User: Which surface of the CRISPR-associated endoribonuclease Cas2 from Brooklawnia sp. are we covering with this antibody Fv?

Target: MTLIAAYDVRDDDRRAHLAAMLQSLGDRIQKSVFVLMVDSDSFSELRLRARQIIDTDTDSLLFFRQCATCWESHVPLGQGHVPDEVTHWAVF

Starting Fv: VH: EVQLQQSGTVLARPGASVKMSCEASGYTSKYYYIHWVKQRPGQGLEWIGAIIPANGFASYIQKFKGKAKLTAVTSTTSVYMELSSLTNEDSAVYYCTLETLRSFGGYWGQGTLVTVSA VL: EIVLTQSPVTLSVTPGDSVSLSCRASRDIGDNLHWFQQTSHESPRLLIKYASTLLSGIPSRFSGSGSGTDFTLSINSVETEDFGMYFCQQSYGTKYTFGGGTKLEIK

A model of the two together, with the target as the first chain:
């Protein structure tokens, strides 16, 4: 499944840890935004582990599931780009 | 089956440095931590730190910052720990352990014995 | 950094007794507490993860409970193979710590 993970984490150490975990599972597309390609079991474990990393009082982490056709319709502007091993989409 | 193979026993002099290895096999996920744990003879367990080999992110307990350095080569399953400025207090068995998204702390290496003597 | 305090330091029992080992955290860690056994010169063995989840292959006489700051490992009817050291470990955040250990020894 394709997910967009977006976070707002105040502490530098927690933010670095969360980013490192997400980067091991996908690609950074914005400063605090990742695209992930994981199966449902890995996503369940990811949510559990992420809850251990963040502080629920001050931090936020959102996951948005993308359908395949929805993801392929993305429109990058400026320095924005998305990972594609076969096709290089429009990058400005 | 997951296995962690550690490098062999090290004899070292005070003030030297030692670099030991931990190699994971039987595991295919990209996300995992390799943790390092110290145990002196007859003593308890001390957590040193951990590294995510996929991107090199490392975290250390304060006591071991500057003493231990964790590294990984992104194209291999090998992780290394270097201990610097060795003293008698560094004589111990050092374990590596594997943590994954699905499995917590159930896989341990056999340990690397470090003996520091003049 | 999070301190785990294990008690008692030593527990002397006879095979067949039931025992409880305590681990107290210096702050709320939710259920991020794990129990290890070390009965020989070998590496520790994970018994329980996330306070209460018994690992596959671990005898059902072992159980764990607690959340927040107070955690308990229970052994119902201790067997001779159970004598040794027990450690708790917390996995809250990026820096883990171990407790000092409890020695379970034959009376």
């Amino acid at each position: 499944m394709t997910l967009i993970a977006a976070y707002d984490v105040r502490d530098d150490d927690r933010r670095a840890h969360l980013a490192a975990m997400l980067q091991s599972l996908g690609d950074r597309i914005q400063k605090s935004v990742f695209v992930l390609m994981v199966d449902s079991d890995s996503f369940s474990e990811l949510r559990l582990r992420a809850r251990q990393i963040i502080d629920t009082d001050t931090d936020s982490l959102l996951f948005f599931r993308q359908c395949a056709t929805c993801w392929e319709s993305h429109v990058p502007l400026g320095q924005g780009h998305v990972p594609d091993e076969v096709t290089h989409w429009a990058v400005f | 089956e997951v296995q962690l193979q550690q490098s062999g026993t090290v004899l070292a002099r005070p003030g030297a440095s030692v670099k030991m290895s931990c190699e994971a096999s039987g595991y295919t996920s990209k996300y995992y931590y390799i943790h390092w744990v110290k145990q002196r003879p007859g003593q308890g367990l001390e957590w040193i730190g951990a590294i995510i080999p996929a991107n090199g992110f490392a975290s250390y307990i304060q006591k071991f910052k500057g003493k231990a350095k964790l590294t990984a080569v992104t194209s291999t399953t090998s992780v290394y720990m270097e201990l610097s400025s060795l003293t008698n207090e560094d004589s111990a068995v050092y374990y590596c352990t594997l943590e994954t998204l699905r499995s917590f702390g159930g896989y341990w290496g056999q340990g690397t014995l470090v003996t520091v003597s003049a | 950094e999070i301190v785990l305090t294990q008690s008692p330091v030593t527990l002397s029992v006879t095979p067949g007794d039931s025992v409880s080992l305590s681990c107290r955290a210096s702050r709320d860690i939710g259920d991020n507490l794990h129990w290890f056994q070390q009965t020989s010169h070998e590496s520790p063995r994970l018994l329980i993860k996330y306070a209460s989840t018994l690992l596959s292959g671990i005898p059902s006489r072992f159980s764990g409970s607690g959340s927040g700051t107070d955690f308990t490992l229970s052994i119902n009817s201790v067997e001779t193979e159970d004598f040794g050291m027990y450690f708790c470990q917390q996995s809250y955040g990026t820096k883990y710590t171990f407790g000092g250990g409890t020695k379970l020894e034959i009376k």

Model: The site is a mostly helical face that mixes charged, polar and hydrophobic side chains. All complexes here are computer models, and the outcomes drawn from them are predictions, not measurements. Binder residues carry HC or LC for heavy or light chain, and unprefixed residues are the target's. Numbering is sequential along each chain.

User: What does LC Y92R do?

Model: The starting Fv has no reliable pose, so this CDR-L3 tyrosine has no contacts to describe. The mutant is predicted to bind more tightly and becomes the current lead. The arginine hydrogen-bonds to the backbone of Q52 and I54, which may help settle the loop.

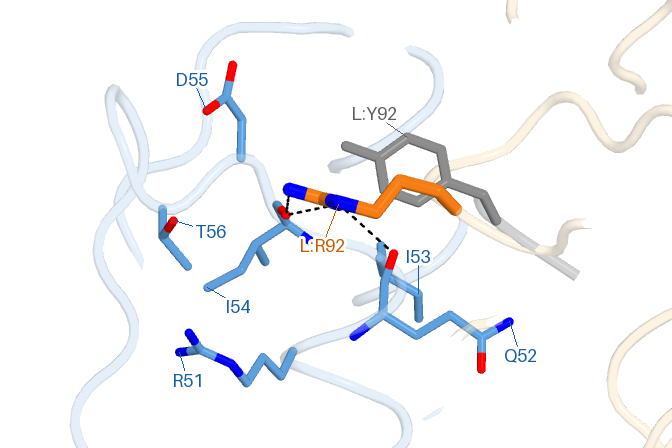
LC Y92R near Q52, I54 and D55, with the old side chain gray, the new one orange and target residues blue. These views use one predicted model apiece and draw its polar contacts as dashes; only those that persist from model to model count as bonds in the text.

User: What about HC F57H + LC R92Y?

Model: The CDR-H2 phenylalanine rests on D13 and A16, and the arginine makes those backbone bonds. Predicted binding is about the same, so the lead stays. Histidine keeps the packing and hydrogen-bonds to D13, while tyrosine only grazes Q52. A gain at one site may offset a loss at the other.

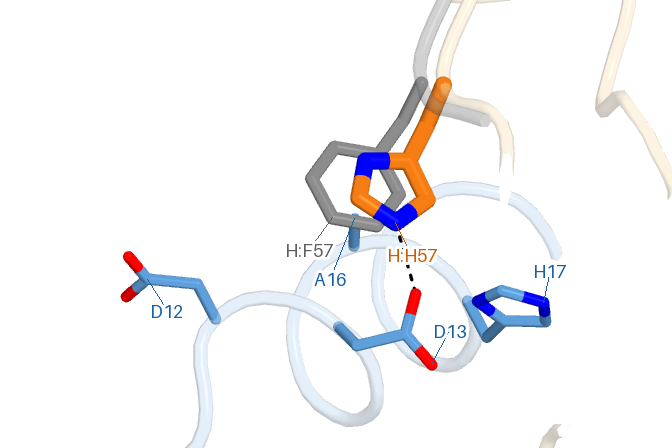
HC F57H beside D13 and A16.

User: And HC S103G?

Model: This CDR-H3 serine just brushes R49. The mutant ranks level with the lead and is set aside. Glycine makes no lasting contact and the pose shifts. R49 loses contacts with HC T100, HC L101 and LC Y50 but gains a hydrogen bond from LC Y96, perhaps in compensation.

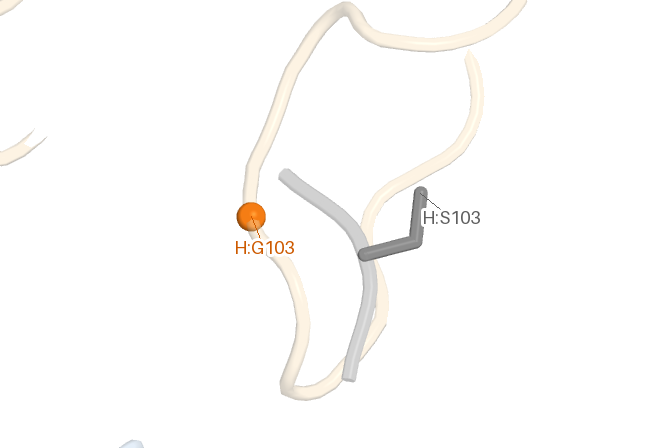
HC S103G, with the old binder laid onto the new pose and no target residue close enough to draw.

User: How does HC L101V fare?

Model: The CDR-H3 leucine lies against M21, L25, E45 and R49, and its backbone hydrogen-bonds to R49. Predicted affinity falls, and no dependable pose remains. Valine, shorter and branched nearer the backbone, probably fits this partly hydrophobic patch poorly.

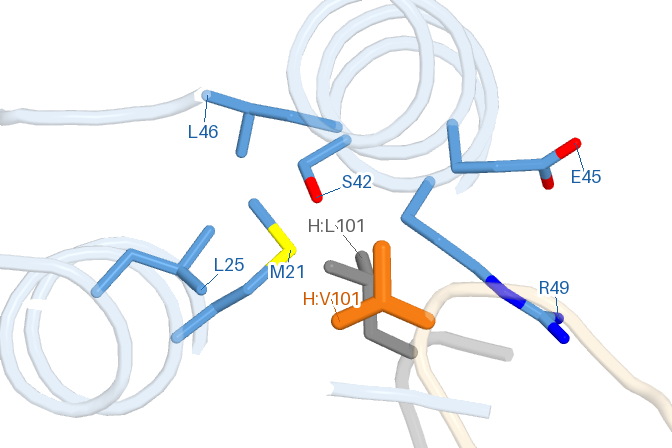
HC L101V with M21, L25, E45 and R49.

User: What happens with HC S103T + LC S91D?

Model: Both serines are marginal, the first near R49 and the second, in CDR-L3, near Q52. The predicted effect is neutral, and neither mutation is kept. Threonine makes no steady contact, while aspartate forms a salt bridge with R49 and hydrogen-bonds to Q52. LC K95 also pairs with D13, but R49 loses its bonds to HC T100 and LC Y50, possibly cancelling the gains.

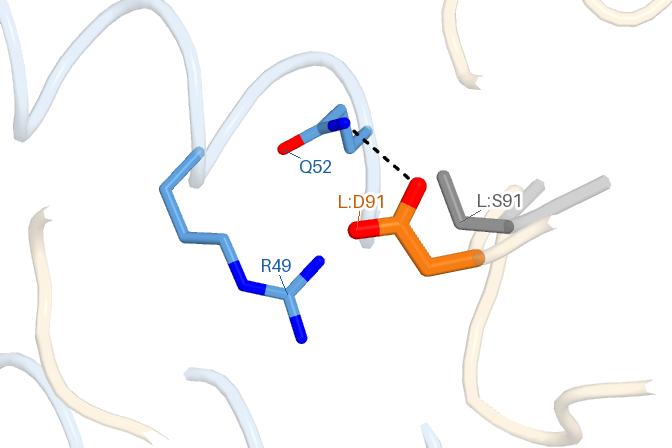
LC S91D beside R49 and Q52.

User: What does HC R102K do?

Model: This CDR-H3 arginine forms a salt bridge with D39 and a hydrogen bond to S42. Predicted affinity hardly moves, and the lead stands. Lysine only skims D41, E45 and R49, suggesting that the arginine's bonds add little.

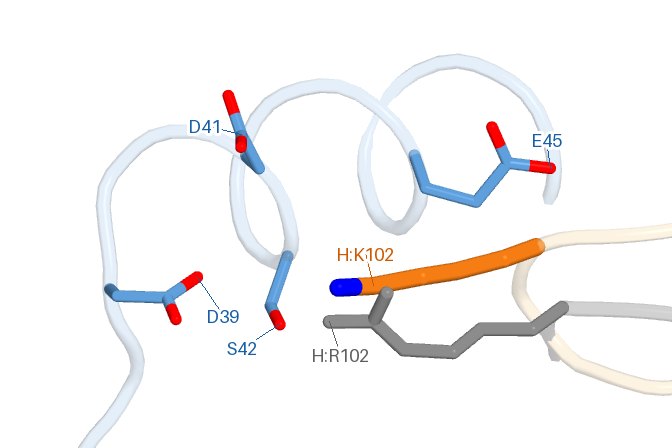
HC R102K near D39, D41, S42 and E45.

User: And HC F57L + HC E99R?

Model: The phenylalanine covers D13 and A16, while the CDR-H3 glutamate lies against R49 in a salt bridge. Predicted binding is far weaker, with no trustworthy pose. Facing R49 with another positive charge is a plausible cause, though the loss of the aromatic ring may also contribute.

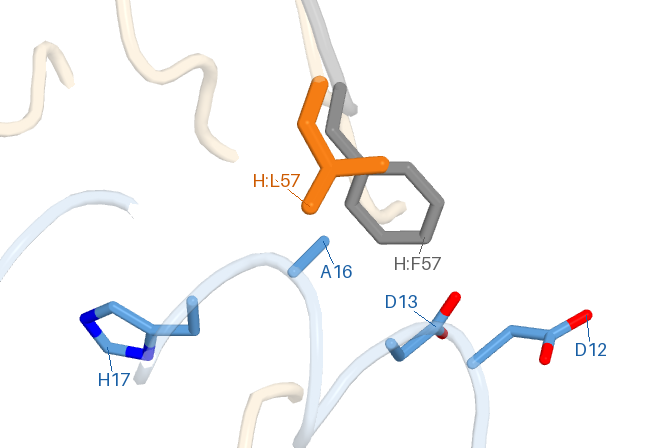
HC F57L near D13, A16 and H17, with the mutant laid onto the earlier design's pose.

User: What about HC L101M?

Model: This is again the leucine against M21, L25, E45 and R49. The mutant ranks about the same and is not adopted. Methionine packs only against M21, but a long, flexible hydrophobic chain seems to substitute where valine cannot.

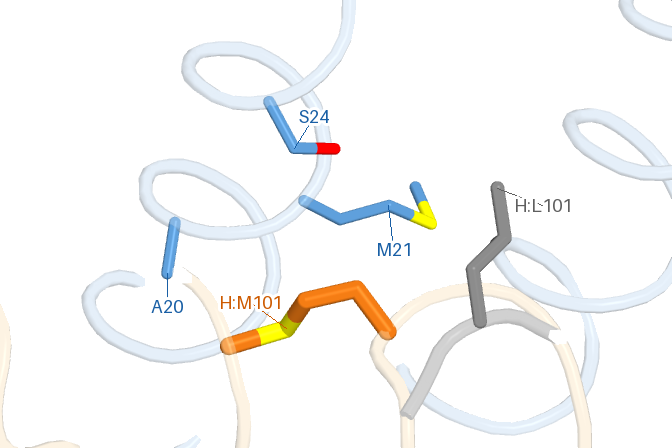
HC L101M near A20, M21 and S24, with the old binder laid onto the new pose.

User: How does HC Y33E fare?

Model: The CDR-H1 tyrosine leans on H17 and hydrogen-bonds to it. Predicted affinity rises sharply, making this the current lead. Glutamate keeps a hydrogen bond to H17 and adds a salt bridge with R49, so it probably helps by engaging both helices at once. HC L101 also reaches L46 and HC N55 meets A20, although LC Y50 lets go of R49.

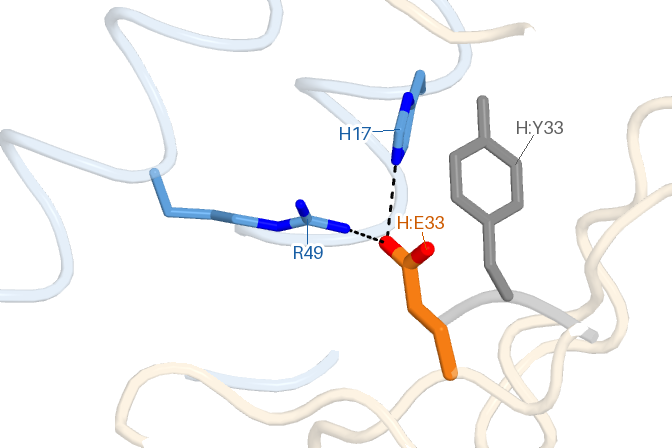
HC Y33E with H17 and R49.

User: What happens with LC N32F?

Model: This CDR-L1 asparagine scarcely reaches Q52. Predicted binding is essentially unchanged, so it stays. The new ring lies on R51 and Q52, but Q52 loses hydrogen bonds from LC Y50 and LC S91, apparently an even trade.

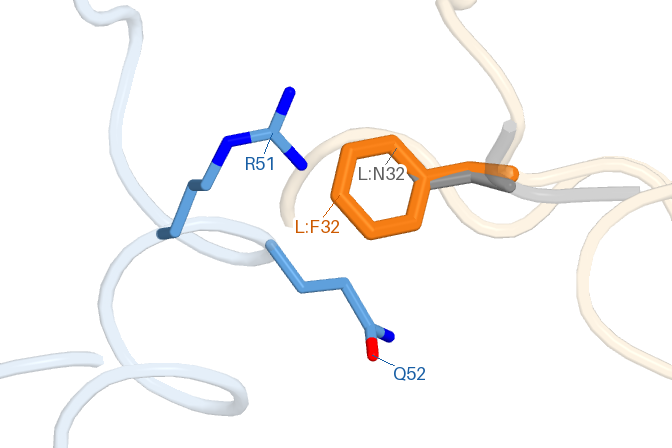
LC N32F beside R51 and Q52.

User: And LC R92Y alone?

Model: In the current lead, the arginine forms a salt bridge with D55. The predicted effect is neutral, and arginine is retained. Tyrosine only brushes Q52, I54 and D55, so arginine's earlier advantage seems to depend on the rest of the interface.

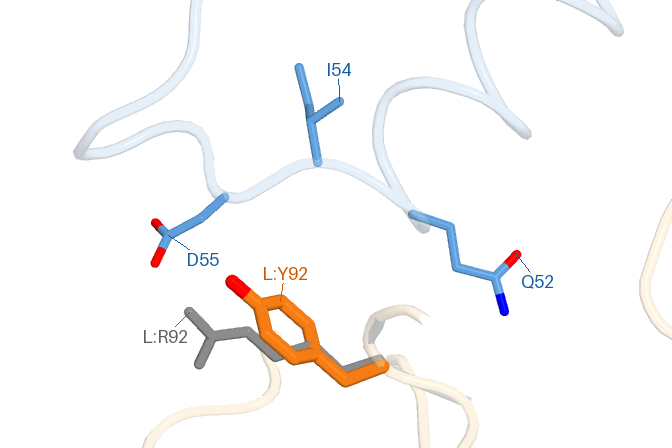
LC R92Y near Q52, I54 and D55.

User: What does HC K30R + LC Y50E do?

Model: The CDR-H1 lysine grazes S24 and T87, and the CDR-L2 tyrosine hydrogen-bonds to Q52. The mutant ranks higher, and both mutations enter the current lead. Arginine lies along S24 and bonds to its backbone, while glutamate has no steady target contact. The new bond might help, as might negative charge on the light chain, but neither mutation can be credited alone.

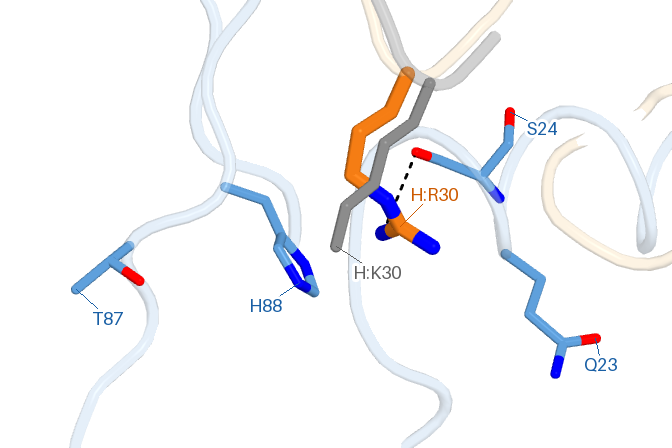
HC K30R near Q23, S24, T87 and H88.

User: What about HC R30L + LC R92T?

Model: HC R30 holds S24, while LC R92 now only skims Q52 and D55. This mutant is predicted to bind more weakly. Leucine hardly meets S24, and threonine hardly meets Q52. Losing the backbone bond or the positive charges could matter, but the two mutations' effects cannot be separated.

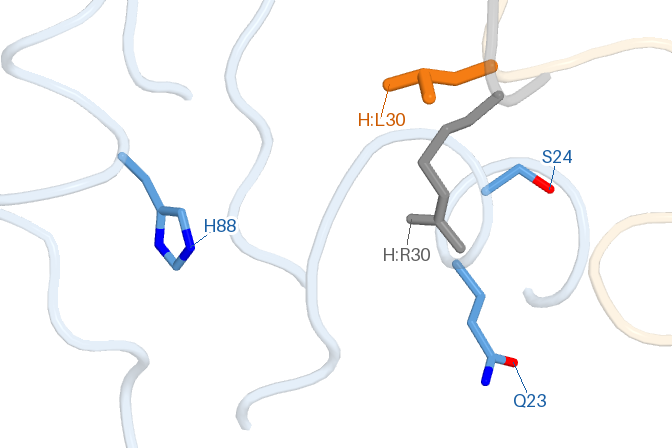
HC R30L near Q23, S24 and H88.

User: And HC R30P?

Model: It replaces the same arginine at S24. Predicted affinity holds roughly steady, and the lead is unchanged. Proline rests against W89 instead, so the S24 bond looks dispensable, at least when another contact replaces it.

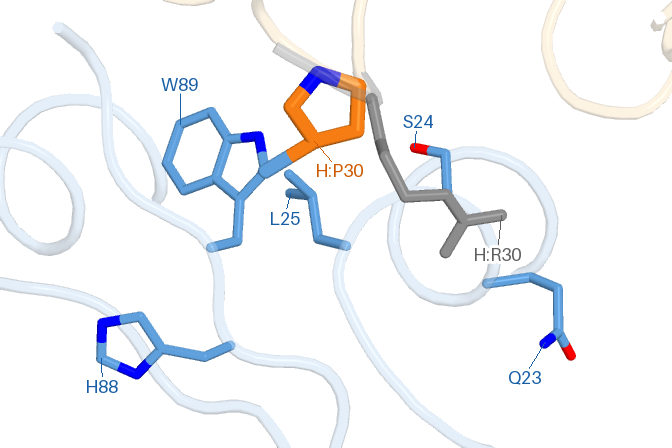
HC R30P near S24, H88 and W89.

User: How does HC E99Q fare?

Model: The glutamate forms a salt bridge with R49. The mutant ranks alongside the lead without displacing it. Glutamine still lies against R49, and LC Y96 moves its hydrogen bond from Q52 to R49. With HC E33 also available to pair with R49, this second negative charge may be optional.

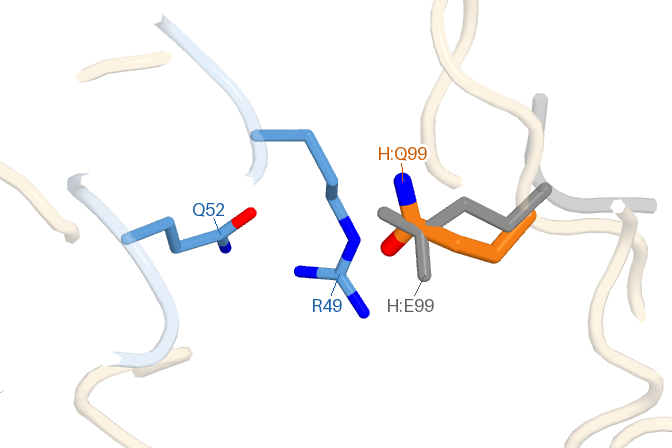
HC E99Q beside R49 and Q52.

User: What does HC R102K do in this lead?

Model: The arginine now rests on E45. Predicted binding is again about the same, and arginine stays. Lysine keeps that contact, suggesting that either long basic side chain serves. Elsewhere, HC N55 regains its packing on A20 and HC R30 loses its bond to S24.

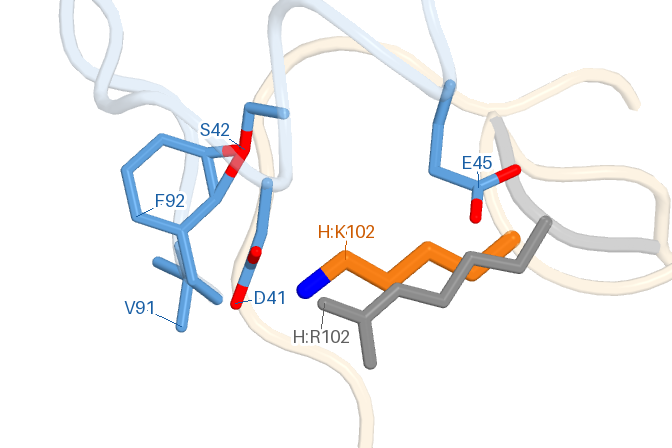
HC R102K near D41, S42, E45 and F92.

User: And HC R30K + LC G93V?

Model: The arginine bonds to the S24 backbone, and the CDR-L3 glycine makes a backbone-to-backbone hydrogen bond with Q52. The predicted effect is strongly negative. Both replacements make only glancing contact. LC S91 and LC Y96 lose their bonds to Q52 and HC L101 leaves L46, despite new light-chain contacts with I53 and R49. Valine may distort a loop that needs glycine's flexibility, though lysine could share the blame.

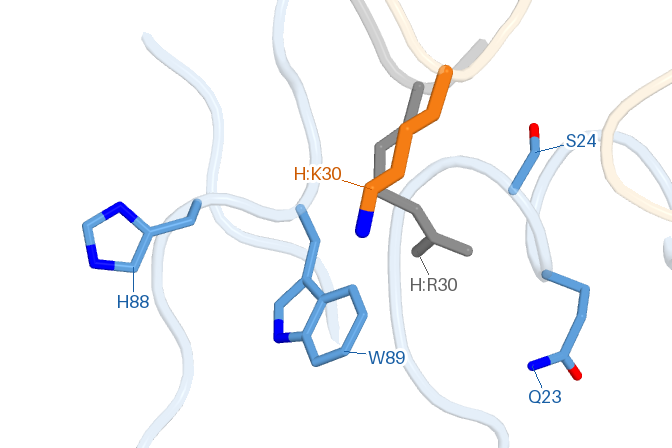
HC R30K near Q23, S24, H88 and W89.

User: Which design ranks highest overall?

Model: It carries HC K30R + HC Y33E + LC Y50E + LC Y92R. It is predicted to bind far more tightly than the start, with moderate confidence in the modelled interface.

Final Fv: VH: EVQLQQSGTVLARPGASVKMSCEASGYTSRYYEIHWVKQRPGQGLEWIGAIIPANGFASYIQKFKGKAKLTAVTSTTSVYMELSSLTNEDSAVYYCTLETLRSFGGYWGQGTLVTVSA VL: EIVLTQSPVTLSVTPGDSVSLSCRASRDIGDNLHWFQQTSHESPRLLIKEASTLLSGIPSRFSGSGSGTDFTLSINSVETEDFGMYFCQQSRGTKYTFGGGTKLEIK

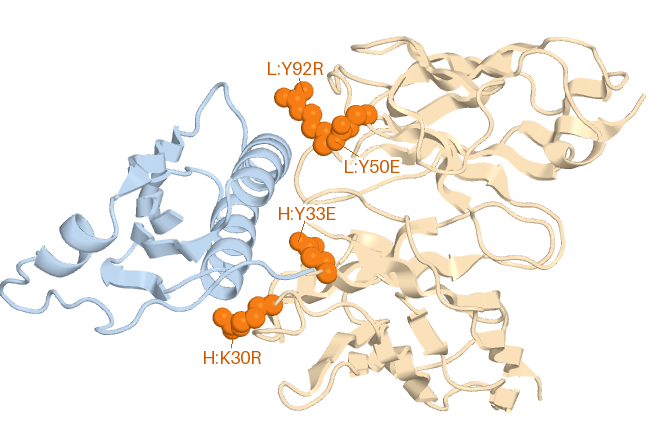
The whole final complex, with the target pale blue, the binder pale orange and side chains that differ from the start as orange spheres.

User: What does this target want from a binder?

Model: The predictions favor acidic and polar partners around R49, above all glutamate at HC 33, which also reaches H17. With that in place, HC 99 accepts glutamate or glutamine. They favor leucine or methionine at HC 101, near M21 and L46. Aromatic rings cover the neighboring helix surface, with HC Y31 on M21, S24 and L25, and HC F57 on A16, H17 and A20. CDR-L3 holds Q52 through LC S91, LC G93 and LC Y96. Arginine or proline suits HC 30, and HC 102 and HC 103 tolerate conservative changes.

The predictions argue against valine at HC 101. From paired mutations only, they also caution against a positive charge at HC 99, a bulky residue at LC 93, and leucine at HC 30 or HC 57. New contacts that displace existing hydrogen bonds to R49 or Q52 often bring no predicted gain.